Biochemist: The target is a plasmid stabilization system protein from Haliscomenobacter, or possibly one domain of it, and the binder is a nanobody.

Target sequence: MANSYQIVVTPRAEQKLEDIVFYVKENASEETAEKVRKGILETIKSLAKMPTAHPLVPEISTEQVVFRRIMKWSYRIIYTIKENELTVVVVEINHEKEDLEKLKGVIL

Starting nanobody: EVQLVESGGGLVQPGGSLRLSCTTSTSGLTILRMGWYRQAPGKQRELVASINILDVIKYADSMKGRFTISRDNARNTVFLEMNNLTTEDTAVYYCNAEAYRFGRPVYDYWGQGTQVTVSS

Where is the site?

Structural biologist: It includes the target's strand residues Val8, Val9 and Val89, helical Pro11 and Glu14, and loop residue Leu108. Numbering is sequential along each chain, with no antibody scheme. All structures and binding effects here are computed, not measured.

Biochemist: Each trial modifies the parent, meaning the best nanobody so far. What does I53V do in CDR2?

Structural biologist: Predicted affinity is far lower. Ile53 rests against the target's Val89, and with valine the complex cannot be modelled reliably. One carbon less may leave that hydrophobic contact short.

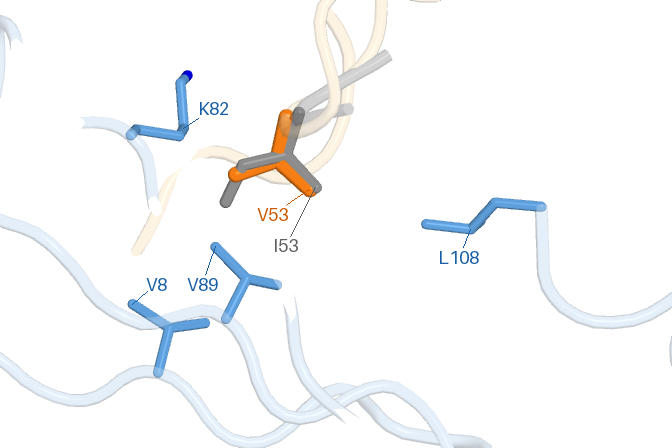
I53V beside target Val8, Lys82, Val89 and Leu108, with the old side chain gray, the new one orange and target residues blue. Here and below, any dashes link polar atoms that lie close in one sampled model; the text counts only contacts that most of the models share.

Biochemist: And I53P?

Structural biologist: It is predicted to be very harmful, with no dependable binding geometry. Like valine, proline may lack the reach to target Val89, and it also constrains the backbone.

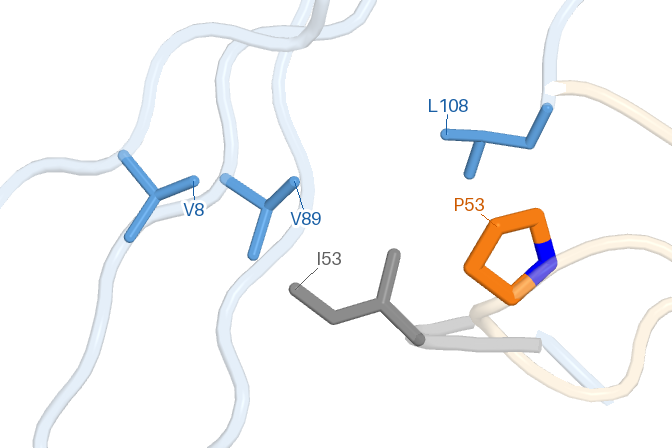
I53P with target Val8, Val89 and Leu108.

Biochemist: What about L54K, next door?

Structural biologist: Predicted affinity decreases sharply. Leu54 lies against the target's Val89 and Leu108, while the lysine variant's placement is uncertain. A charge probably suits those nonpolar neighbours poorly.

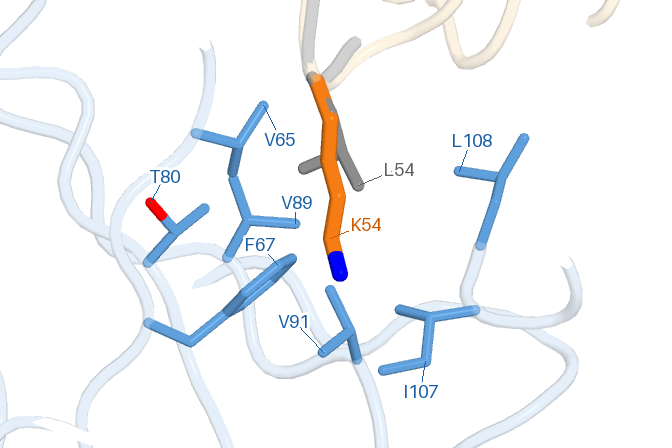
L54K laid onto the parent's pose, near target Val65, Phe67, Val89 and Leu108.

Biochemist: How does L54S compare?

Structural biologist: It is also predicted to destabilize the complex greatly, leaving no trustworthy pose. Serine is uncharged but small and polar, so both results suggest a need for hydrophobic bulk. Ile53 and Leu54 stay.

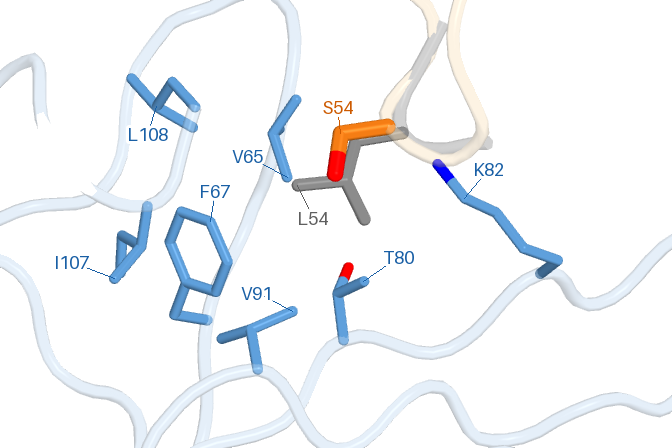
L54S with target Val65, Phe67 and Leu108.

Biochemist: In CDR3, what happens with F102G?

Structural biologist: Predicted affinity is much lower, and the binding mode becomes unclear. Phe102 covers the target's Val9 and Glu14. Glycine removes that ring and may loosen the loop.

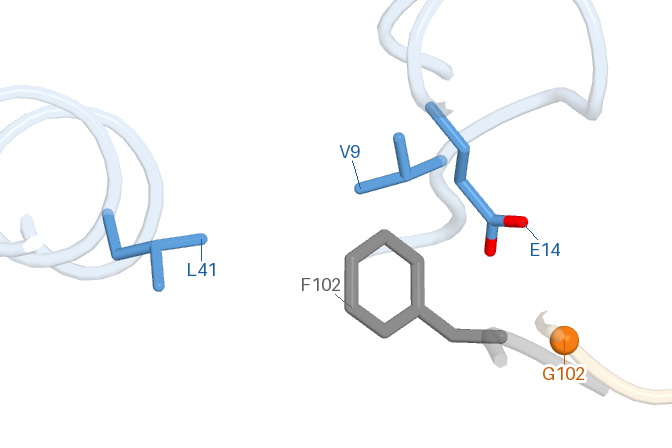
F102G with target Val9, Glu14 and Leu41.

Biochemist: And G103L?

Structural biologist: This is predicted to be severely harmful, with no reliable placement. Gly103 makes a backbone hydrogen bond to target Glu14, and a side chain might crowd the loop or alter its turn. The parent is unchanged.

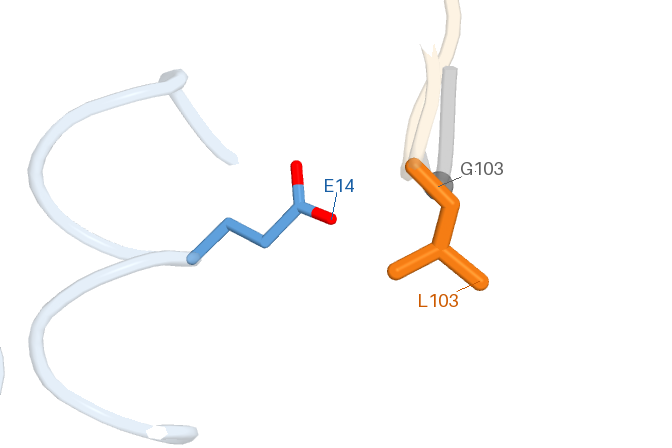
G103L with target Glu14.

Biochemist: What does Y100F do?

Structural biologist: Predicted affinity increases, so this becomes the parent. Tyr100 contacts the target's Thr10 and Pro11 and hydrogen-bonds to Glu14. Phe100 gives up that bond but adds target Val8 and Val9, while binder Ile53 gains target Leu108. Broader nonpolar packing seems to outweigh the lost bond.

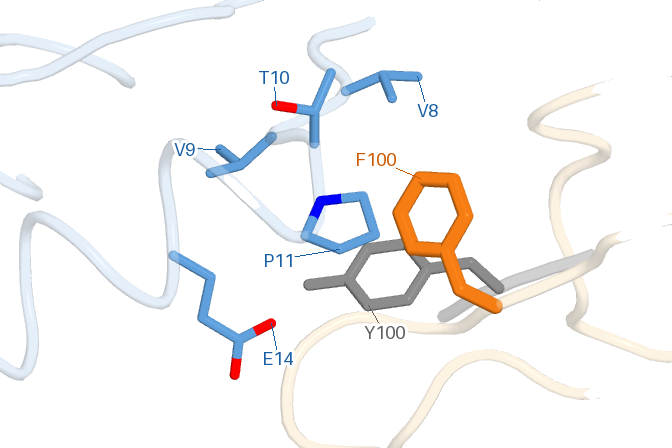
Y100F with target Val8, Val9, Thr10, Pro11 and Glu14.

Biochemist: What about M34V in CDR1?

Structural biologist: Predicted affinity is essentially unchanged. Neither side chain consistently touches the target, although binder Asn52 loses its contact with target Leu108. The parent keeps Met34.

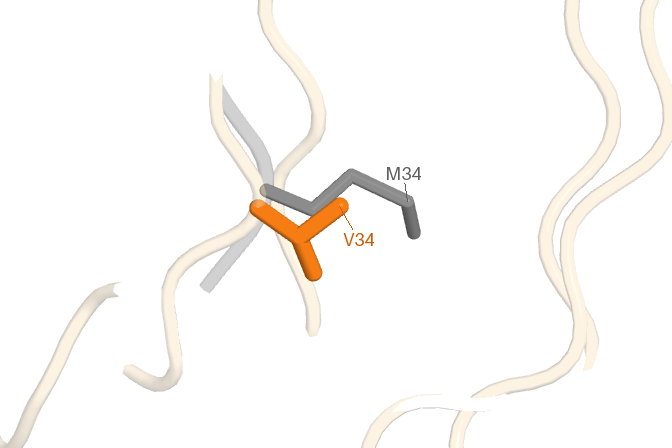
M34V, with no target residue close enough to draw.

Biochemist: How does F102L fare?

Structural biologist: Predicted affinity decreases steeply, and the model settles on no credible pose. Leucine is hydrophobic, so greasiness alone seems insufficient against target Val9 and Glu14. Phenylalanine's broad, flat ring may be what fits, and it stays.

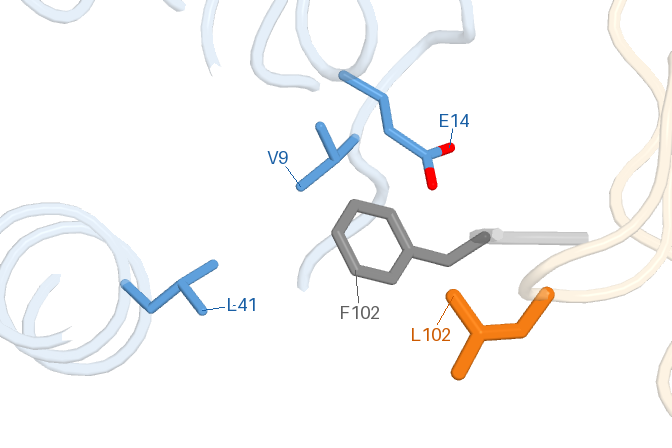
F102L with target Val9, Glu14 and Leu41.

Biochemist: And T30S in CDR1?

Structural biologist: It is predicted to be helpful and is carried forward. Thr30 sits against target Val8, whereas Ser30 only grazes it. Reduced contact does not explain the gain.

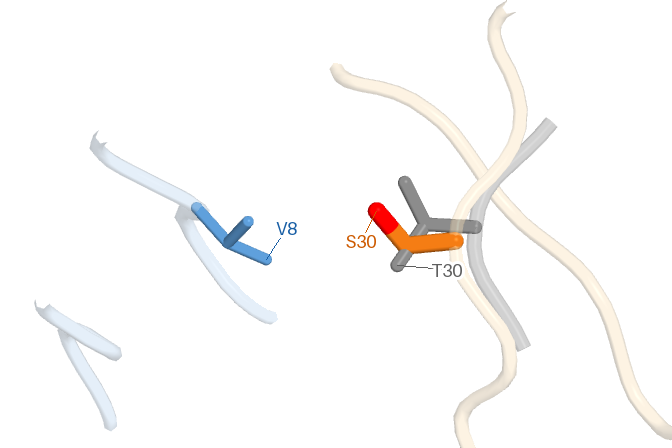
T30S with target Val8.

Biochemist: What comes of M34V+I57P+V106L?

Structural biologist: Predicted affinity is higher, and all three enter the parent. Positions 34 and 57 make no persistent target contact before or after, and Leu106 only brushes the target's Pro11, which Val106 lies against. Proline might stiffen CDR2, but the contacts offer no explanation. M34V alone was neutral in an earlier parent, and no single substitution can take the credit.

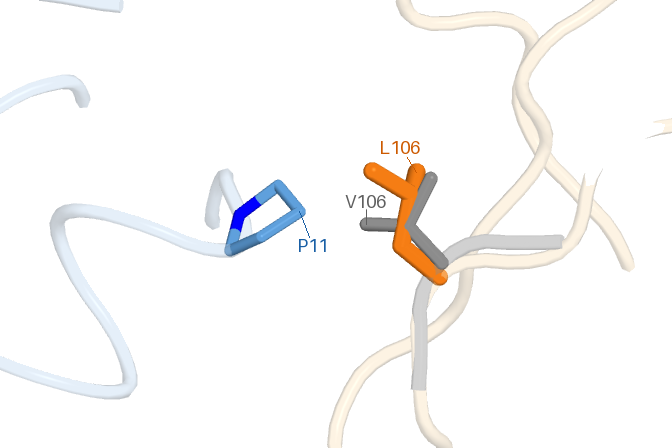
V106L with target Pro11.

Biochemist: What about R104S in CDR3?

Structural biologist: It is predicted to be harmless, with no gain, so Arg104 remains. Both residues only skim target Glu14, which suggests the arginine's charge contributes little.

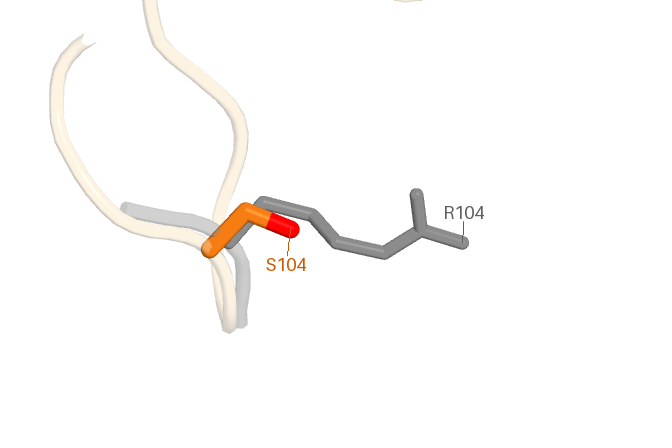
R104S, with no target residue close enough to draw.

Biochemist: How does L54I+F102I+L106M turn out?

Structural biologist: Predicted affinity is far lower, and none is kept. In this parent, Leu54 contacts the target's Val65, Phe67, Val89 and Leu108; isoleucine keeps those and adds Thr80. Met106 restores packing on target Pro11. However, Phe102 covers target Val9, Glu14 and Leu41, while Ile102 retains only a faint touch on Glu14. That loss is the likeliest cause, given the other results at 102, though this trial does not isolate it.

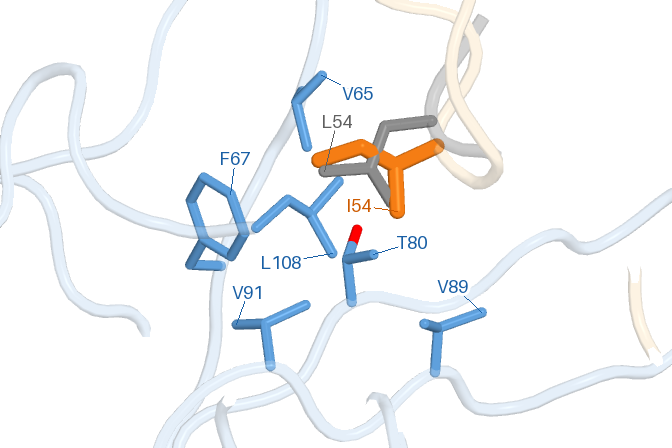
L54I with target Val65, Phe67, Thr80, Val89 and Leu108.

Biochemist: And N52D in CDR2?

Structural biologist: Predicted affinity stays about level. Asparagine and aspartate both rest on target Leu108, so their similar shape may matter more than charge. Asn52 is retained.

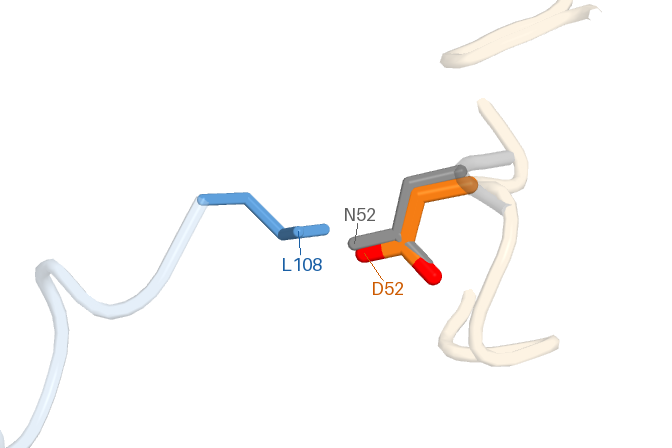
N52D with target Leu108.

Biochemist: What does R33Y+F102Y+G103E do?

Structural biologist: The combination is predicted to destabilize the complex strongly and is dropped. Tyr33 loses Arg33's marginal contact with target Leu108. Tyr102 keeps target Val9 and Glu14 but loses Leu41. Glu103 preserves the backbone hydrogen bond to target Glu14, yet brings a like charge near it. Any of these could contribute.

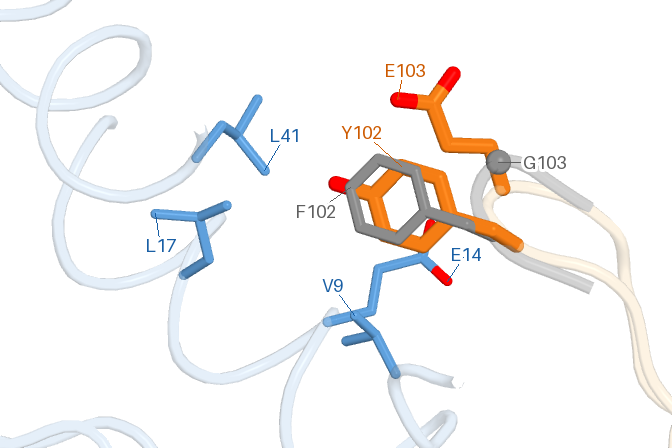
F102Y+G103E with target Val9, Glu14, Leu17 and Leu41.

Biochemist: What about L32I in CDR1?

Structural biologist: Predicted affinity decreases greatly, so Leu32 stays. Both isomers contact target Pro11, but the surroundings shift. Binder Ser30 now packs against target Val8, binder Phe100 trades Val8 for target Val9 and Glu14, and framework Asn73 loses its packing on target Glu85. Branching nearer the backbone may reposition the loops, though these contacts hardly explain so large a drop.

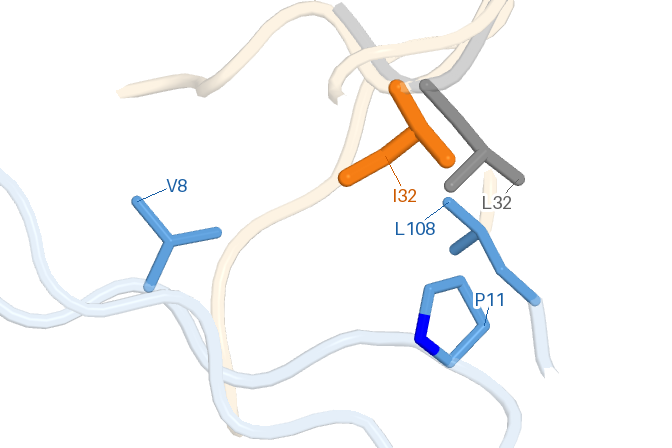
L32I with target Val8, Pro11 and Leu108.

Biochemist: And D55N+V56Y+F100E?

Structural biologist: Predicted affinity is much lower, with no dependable pose, so the parent stands. Asn55 removes Asp55's negative charge near target Glu85, and Tyr56 enlarges a residue that only grazes target Gln64 and Val65. Glu100 puts a charge where phenylalanine covers target Val8, Thr10 and Pro11. That is a plausible cause, but the three effects cannot be separated.

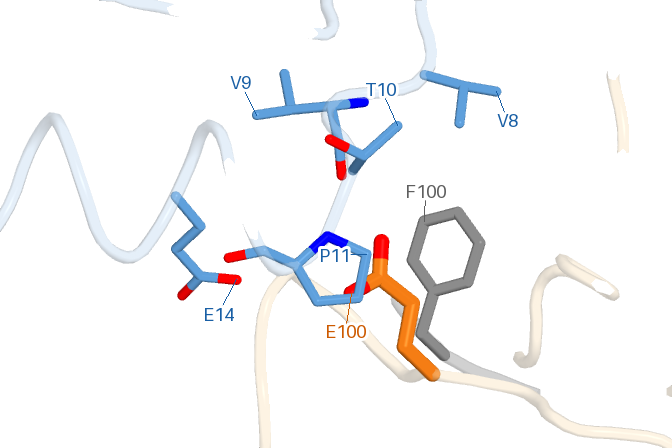
F100E laid onto the parent's pose, with target Val8, Val9, Thr10, Pro11 and Glu14.

Biochemist: Which design is best overall?

Structural biologist: The one carrying T30S+M34V+I57P+Y100F+V106L. Its predicted affinity is far higher than the starting nanobody's, and its interface is modelled with confidence.

Final nanobody: EVQLVESGGGLVQPGGSLRLSCTTSTSGLSILRVGWYRQAPGKQRELVASINILDVPKYADSMKGRFTISRDNARNTVFLEMNNLTTEDTAVYYCNAEAFRFGRPLYDYWGQGTQVTVSS

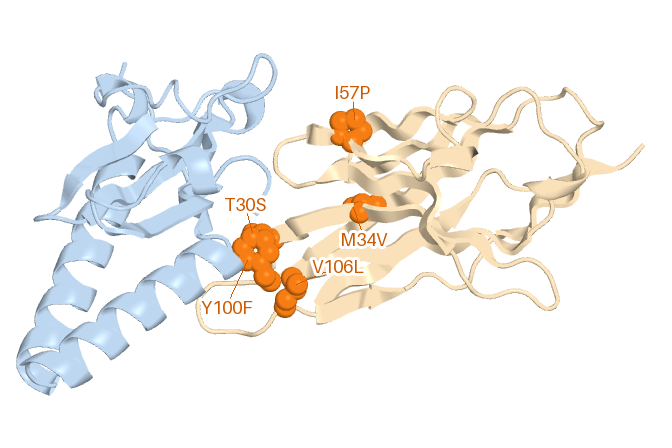
The final complex, with the target pale blue, the binder pale orange and side chains that differ from the start as orange spheres.

Biochemist: So what does this target want from a binder?

Structural biologist: The predictions favor closely fitted hydrophobic side chains on two patches. On one, binder Phe100 covers target Val8, Thr10 and Pro11, binder Leu32 also meets Pro11, and binder Phe102 covers target Val9, Glu14 and Leu41. On the other, binder Ile53 and Leu54 share target Val89 and Leu108, with Leu54 extending to target Val65 and Phe67.

Hydrogen bonds complete the modelled interface: from the backbones of binder Gly103 and Ile53 to target Glu14 and Lys82 respectively, and from binder Asn73 to target Glu85. Like charges remain, with binder Asp55 near target Glu85 and binder Arg71 near target Lys82, but no trial tests either alone.

The predictions favor phenylalanine over tyrosine at 100, serine over threonine at 30, and keeping glycine at 103, while 52 and 104 tolerate the substitutions tried. They argue against shortening Ile53, making Leu54 polar, replacing the Phe102 ring with something smaller, or even exchanging Leu32 for its isomer.